A Minibinder at the Surface of a Sphingomonadales Peptidase

The starting design was an 86-residue minibinder that lay against a peptidase from Sphingomonadales, or possibly one domain of it, through a helix, a loop and a strand. Nothing here rests on a binding measurement; all structures and effects were predicted.

Target sequence: MTIAIDWPLDANRIRRGMLNHTFGMVRRNSDGSRRPHQGWDFEAKPGTPCYAVADGQVVAVRNAGAYGLQVVIRFLFDFDDDGDADPLFAFYAHLSRADVKTGDHVERGQKIGETGNSGNARGMRGADQHLHFELRTVPIAGRGLGNRYSPMAIFRHCPLDAPAERLAA

Starting binder sequence: MLKVKIEKKSEKLLKIELSENKIKAYLSLEFKNEEILEAFKSDLKYYLNEQDKEKITIKKVLKFLFNRDFPEYGGFEKFKIKFEKQ

Folding the sequences together gives this model.
């Protein structure tokens, strides 16, 4: 593998260990109809350091809307180790602070900010506090599941039970 | 031409072998339960049936596995892949 990936937190566990906090049509509205979740929610108390998953470049830092404070990092990923990498965008949301700005180059494992509860995560407590992470094919993605892959594509493991630990520090 | 073998190993484990020219990819997918596995397997077979076997590639299948159009069940919990050149 020519492109190294690491986890965004020191300890990475899907929020409450539940599949409805992963990528897909995994949530439900009050009327029972299915609703998309656009990425993975990792358990995190506000103020938890978060890190770049790969070498890349920050293409957006915004604080607006349902996602709150967000950072987007463009990186390259080789799906089948054939030497032809695709651009992907790591999207981090509900942050309390960003330690980077648009245009910055980052290294895998570099701290880029801290988790929080900004945007529609305001008021969440305890086990519901999280980092919302998306894997996108464009820097600004729309509603639904479009322009995205499951984070499973790069992490290759969905940590529902035991936390996945970041390799470096 | 891509060759595909799909084998259900258990209620929660699906193995897929993709062969393209001199390269094989061995995929192992673990699911939460059998209902999700069967829905995924059905959707994958449907997708493959729609493809031109002379033009589809290992990379295209991998992108499908993680694509937004993939089944409403959230997919699989674990993914492992191993490449083998011949």
């Amino acid at each position: 593998m020519t492109i190294a990936i690491d986890w965004p937190l020191d300890a990475n566990r899907i929020r409450r260990g539940m599949l409805n906090h992963t990528f897909g049509m995994v949530r439900r509205n009050s009327d029972g109809s299915r609703r998309p979740h656009q990425g993975w929610d990792f358990e995190a108390k506000p103020g938890t350091p978060c890190y770049a998953v790969a070498d890349g470049q920050v293409v957006a830092v915004r604080n607006a809307g349902a996602y709150g404070l967000q950072v987007v990092i463009r990186f390259l990923f080789d799906f089948d180790d054939d030497g032809d990498a695709d651009p992907l965008f790591a999207f981090y949301a509900h942050l309390s602070r960003a330690d980077v700005k648009t245009g910055d180059h980052v290294e895998r494992g570099q701290k880029i900010g801290e988790t929080g509860n900004s945007g529609n995560a305001r008021g969440m407590r305890g086990a519901d506090q999280h980092l919302h992470f998306e894997l996108r094919t464009v820097p600004i993605a729309g509603r639904g599941l479009g322009n995205r892959y499951s984070p499973m594509a790069i992490f290759r493991h969905c940590p529902l039970d035991a936390p996945a630990e970041r390799l470096a520090a | 031409m891509l060759k595909v073998k799909i084998e259900k190993k258990s209620e929660k484990l699906l193995k897929i072998e993709l062969s393209e020219n001199k390269i094989k990819a061995y995929l192992s997918l673990e699911f939460k339960n059998e209902e999700i596995l069967e829905a995924f397997k059905s959707d994958l077979k449907y997708y493959l049936n729609e493809q031109d076997k002379e033009k589809i590639t290992i990379k295209k299948v991998l992108k499908f596995l993680f694509n937004r159009d993939f089944p409403e069940y959230g997919g699989f919990e674990k993914f492992k892949i191993k490449f083998e050149k011949q």

From the binder's second helix, Lys59 and Lys63 reached an acidic patch formed by the target's Asp80, Asp82, Asp84 and Asp86, while Phe66 rested against target Tyr149, Met152 and Ala153. The following loop touched target Met25, Arg34, Leu145 and Gly146, and the fourth strand made backbone hydrogen bonds with target Arg156 and Cys158.

1. K59H/E72Y/E77Y left the binder about as potent, by prediction, as the starting design. In the helix, His59 still touched target Asp80 but lost the lysine's salt bridges. Tyr72 only grazed target Arg34, and Tyr77 gave up target Leu160 while keeping the backbone bond to Cys158. These side-chain contacts seemed dispensable, although opposing effects could have cancelled. The starting design remained the running best.

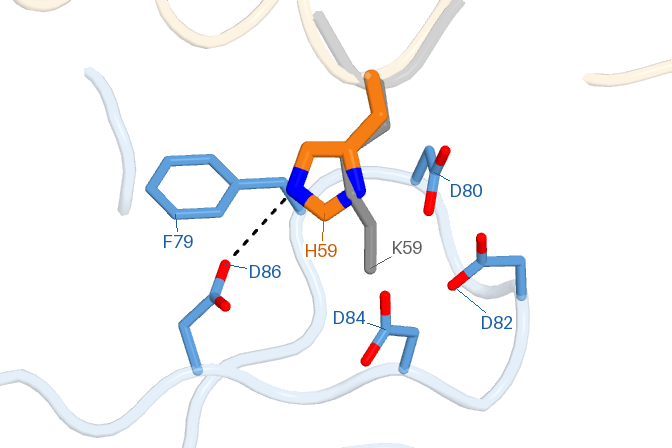
K59H beside target Asp80, Asp82, Asp84 and Asp86, with the old side chain in gray, the new in orange and target residues in blue. In every panel, a dashed line is a polar contact in that particular model; some don't hold up in repeat predictions, and the text doesn't count them.

2. With K63M/F66M/R68K, the binder was expected to bind far less tightly, and no reliable placement emerged. Binder Lys63 had lain along target Phe79 and Tyr149 and paired with Asp86, a salt bridge that methionine cannot form. The aromatic ring at 66 and the loop arginine against target Leu145 disappeared too, so the loss could not be assigned to one replacement.

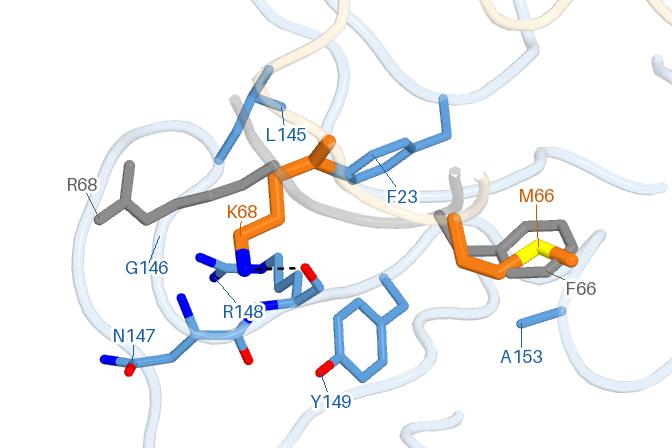
F66M and R68K near target Leu145, Gly146, Tyr149 and Ala153.

3. When F79Y/I81V was introduced into the strand, the modelled complex was essentially no different in strength. Binder Tyr79 kept the backbone bond and contact with target Arg156 but lost Met152, while Val81 brushed Arg156 as isoleucine had. The pair was not retained.

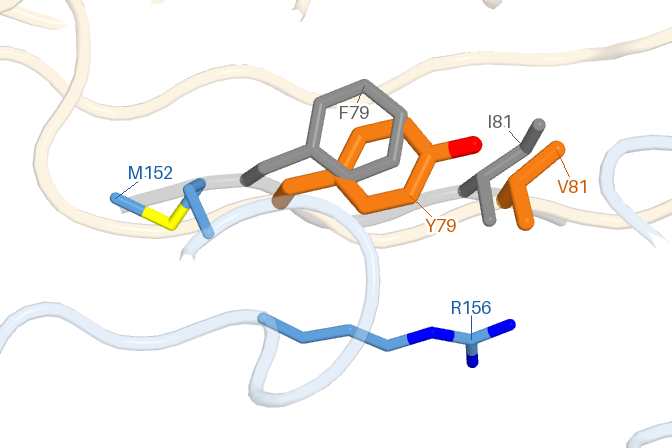
F79Y and I81V beside target Met152 and Arg156.

4. Predicted affinity after F66W/F83L stood below that of the running best, and the binding position became uncertain. Tryptophan may have been too bulky for the space that binder Phe66 filled beside target Tyr149, Met152 and Ala153. However, the strand also lost its ring against target Asp80, which could have contributed.

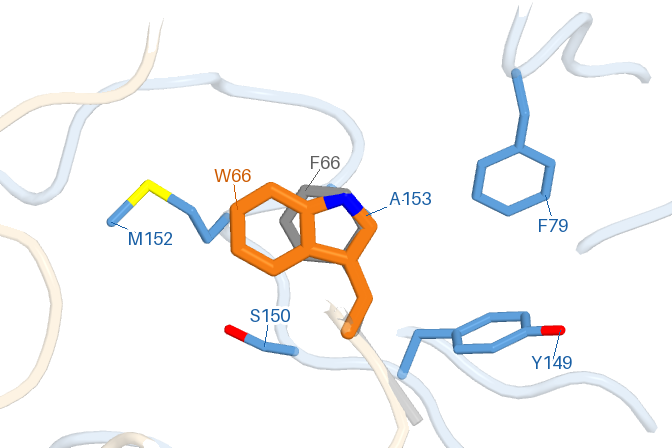
F66W among target Phe79, Tyr149, Met152 and Ala153.

5. The computed interaction between the target and the N67D variant suffered, and the variant could not be placed with confidence. In the binder's loop, Asn67 had only skimmed target Phe23, Arg148 and Tyr149. Those light contacts did not explain the result, though a charge may have been costly to shield from water there.

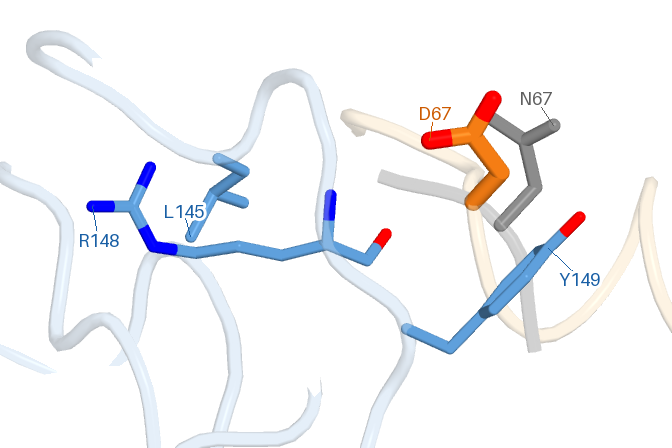
N67D near target Leu145, Arg148 and Tyr149.

6. Relative to the running best, R68D made the predicted interaction weaker, leaving no dependable model of the complex. Binder Arg68 had stretched along target Leu145 and Gly146. Aspartate is short and oppositely charged, and probably could not cover that surface in the same way.

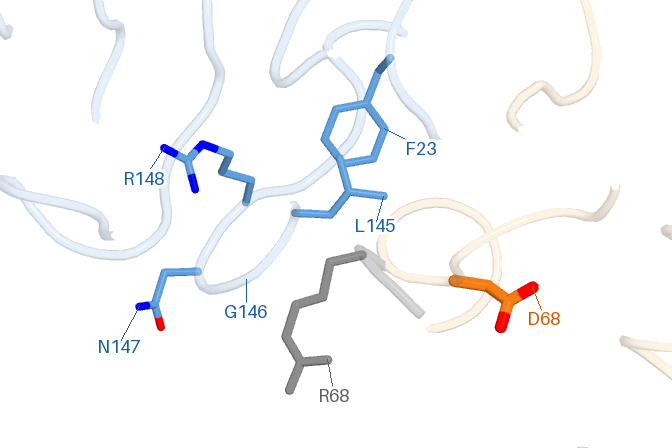
R68D, with the variant laid onto the earlier design's pose, near target Leu145 and Gly146.

7. L62I/E72N/E77K appeared in the prediction to leave the binder about equally potent. In the helix, Ile62 added target Phe79 to the existing Asp80 contact, whereas Asn72 loosened its hold on target Met25 and Arg34. Lys77 preserved the contacts with target Cys158 and Leu160 despite the reversed charge, and binder Lys85 gained a hydrogen bond to the backbone of target Asp81. None of the replacements was carried forward.

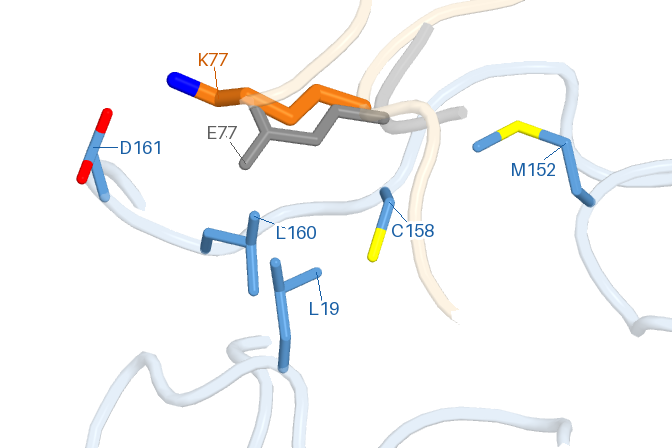
E77K beside target Cys158, Leu160 and Asp161.

8. With L62I/R68Y/F76Y, the binder was expected to bind less tightly, and its placement was unresolved. Since Ile62 had been tolerated in step 7, suspicion fell on the loop. There the flexible arginine along target Leu145 and Gly146 became a rigid ring, and the phenylalanine against target Met152 acquired a polar hydroxyl.

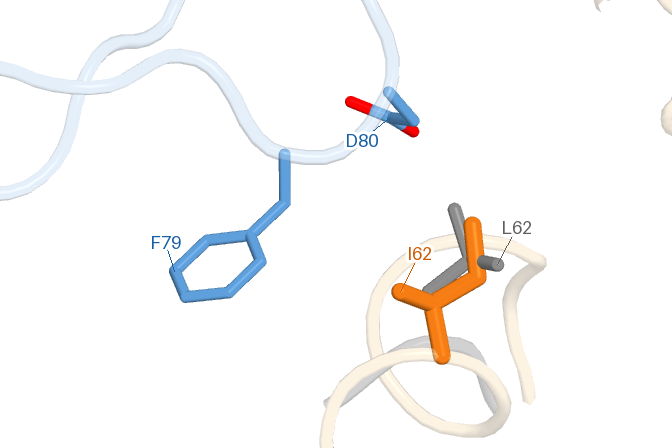
L62I beside target Phe79 and Asp80.

9. When K59I/K63L was introduced, the complex was predicted to be much weaker and had no trustworthy geometry. Both helix lysines became hydrocarbon side chains, unable to pair with the target's aspartates. Because the salt bridges at 59 had been lost without evident cost in step 1, Lys63 was plausibly the more important, although neither was replaced alone.

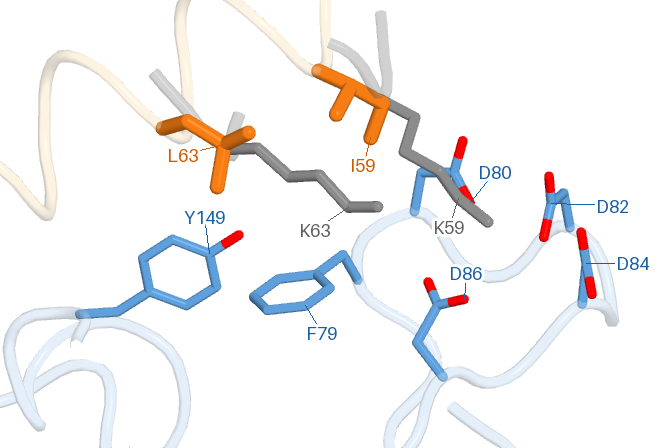
K59I and K63L facing target Asp80, Asp82, Asp86 and Tyr149.

10. Computed affinity after K78E stood above that of the running best. The binder's lysine had merely rested against target His157; glutamate kept that contact and added a hydrogen bond. A carboxylate is a good acceptor for a histidine ring, which probably accounted for the gain. This variant became the running best.

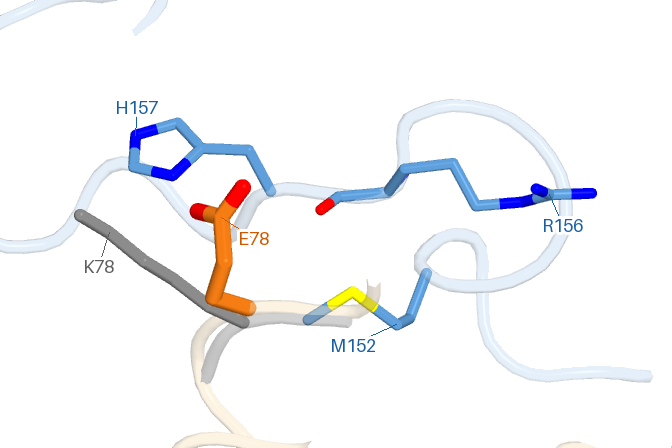
K78E beside target Arg156 and His157.

11. The modelled interaction between the target and the F66Y/F70M variant suffered. Binder Tyr66 kept the phenylalanine's contacts and added target Phe79, while Met70 remained marginal to target Met25. Elsewhere, binder Ile81 met target Arg156, but the Lys59 salt bridge to target Asp80, the Glu77 backbone bond to target Cys158 and the Glu78 contact with target His157 were lost. The added hydroxyl may have shifted the binder, though Met70 could not be excluded as the cause.

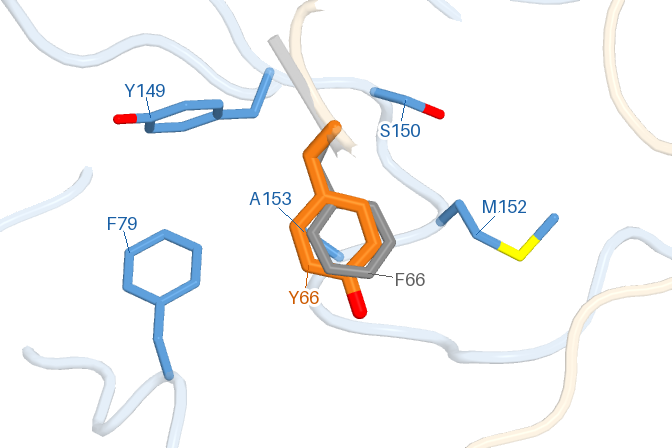
F66Y among target Phe79, Tyr149, Met152 and Ala153.

12. Relative to the running best, F70G/F79I made the predicted interaction much stronger, and both replacements were kept. Binder Gly70 gave up a faint contact with target Met25, while Ile79, whose branched side chain suits a strand, retained target Met152 and Arg156. Binder Asp69 now hydrogen-bonded to the backbone of target Met25, and binder Tyr73 and Ile81 settled against target Val26 and Arg156, respectively. Glycine may have freed the loop to approach, but its share of the gain was not isolated.

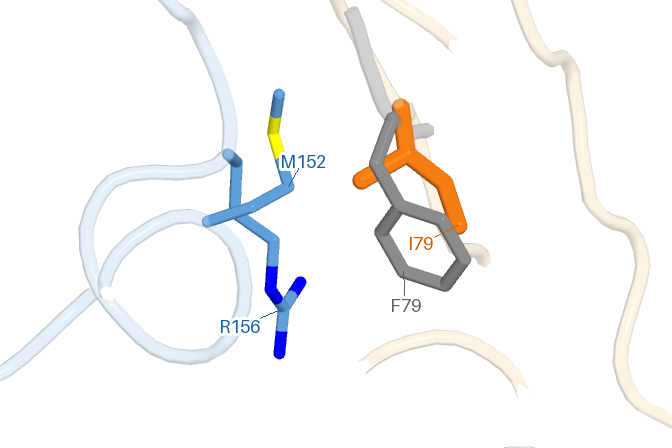
F79I beside target Met152 and Arg156.

13. F66Q rendered the binder far less potent in the prediction, with no credible placement on the target. Binder Phe66 had by then nestled among target Phe79, Tyr149, Met152 and Ala153. A polar amide presumably matched this largely hydrophobic site poorly, and this lone replacement showed directly how much depended on the position.

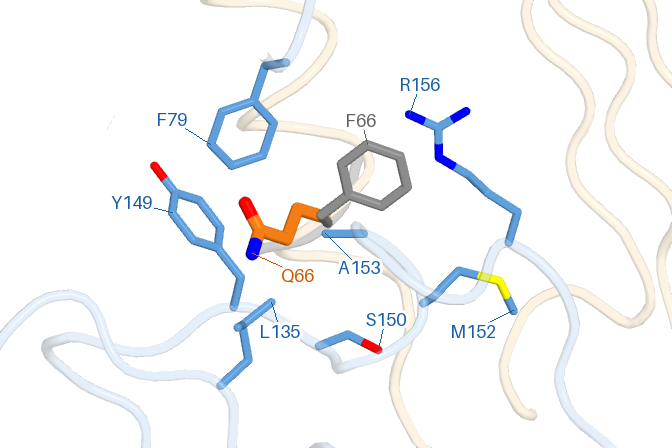
F66Q, with the variant laid onto the earlier design's pose, among target Phe79, Tyr149, Met152 and Ala153.

14. With I36K/L62I/N67A, the binder was expected to bind far less tightly. Lys36, in the first helix, only just reached target Leu19; Ile62 again added target Phe79; and Ala67 still touched target Tyr149. Yet the loop lost its new contacts with target Met25 and Val26. Asn67 may have supported the loop's shape, or Lys36 may have disturbed the fold.

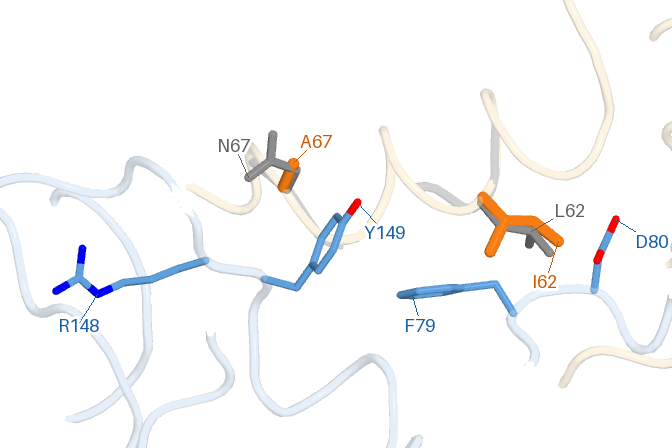
N67A and L62I near target Phe79, Asp80 and Tyr149.

15. When F66E/E78G was introduced, the predicted complex was much weaker and its arrangement unclear. A charge now replaced the binder's ring at the hydrophobic site around target Tyr149 and Met152, and the side chain against target His157 was gone. In light of step 13, the first replacement alone might have sufficed.

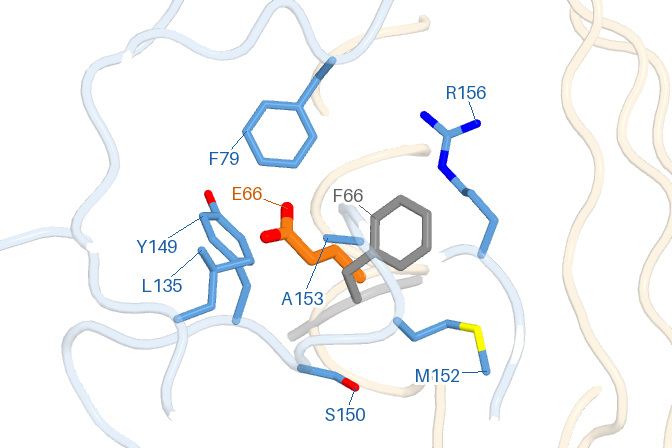
F66E, with the variant laid onto the earlier design's pose, among target Phe79, Tyr149, Met152 and Ala153.

16. Predicted affinity after L62I/E72Q/F76M stood far above that of the running best, and the replacements were adopted. Binder Gln72 exchanged a salt bridge with target Arg34 for contact with Phe23 and a backbone bond to Met25. Ile62 added target Phe79, and Met76 stayed against target Met152. Binder Arg68 regained target Leu145 and Gly146, and binder Lys32 reached target Leu19. Binder Lys59, Phe66 and Asp69 lost their links to target Asp86, Phe79 and Met25, respectively. As Ile62 had accompanied no earlier gain, a reseated loop was a plausible explanation.

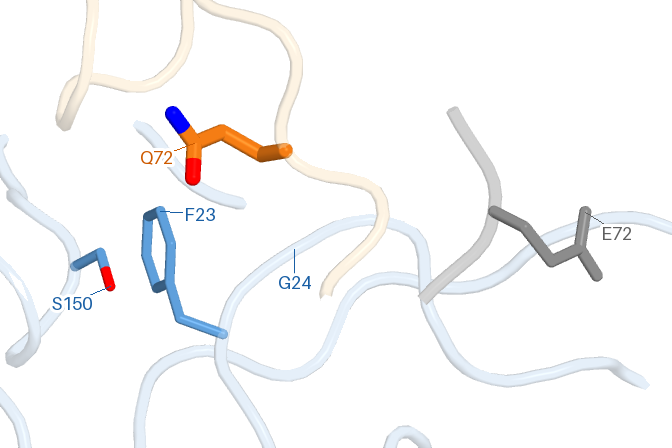
E72Q, with the old binder laid onto the new pose, near target Phe23, Gly24 and Ser150.

The best design overall carried L62I/F70G/E72Q/F76M/K78E/F79I. Its interface was modelled with confidence, and it was predicted to bind far better than the starting design.

Final binder sequence: MLKVKIEKKSEKLLKIELSENKIKAYLSLEFKNEEILEAFKSDLKYYLNEQDKEKITIKKVIKFLFNRDGPQYGGMEEIKIKFEKQ

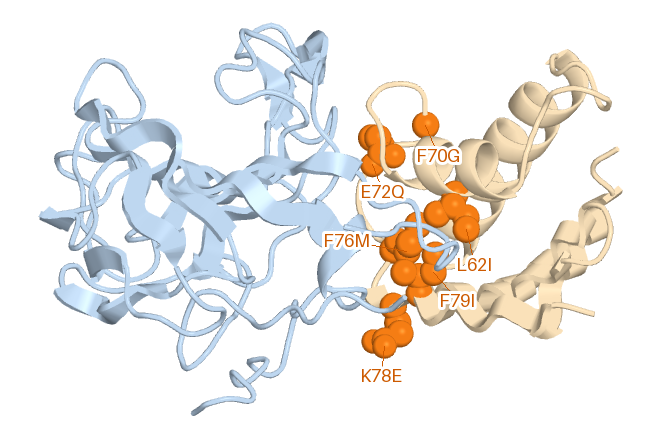
The whole final complex, with the target in pale blue, the binder in pale orange and side chains that differ from the start as orange spheres.

The predictions favored a binder anchored by Phe66 against target Tyr149, Met152 and Ala153, with Lys63 paired to target Asp86 and Arg68 along target Leu145 and Gly146. In the strand, they favored backbone bonds to target Arg156 and Cys158, a glutamate at 78 for target His157, and isoleucine at 79. Ile62, Gly70, Gln72 and Met76 suited the helix and loop, though each succeeded only in combination, and binder positions 59 and 77 appeared more forgiving. The changes to avoid, by the same predictions, were a polar or charged residue at 66, aspartate at 67 or 68, and hydrophobic replacement of both helix lysines. More broadly, every variant that gave up Phe66, Asn67 or Arg68 was predicted to bind less well.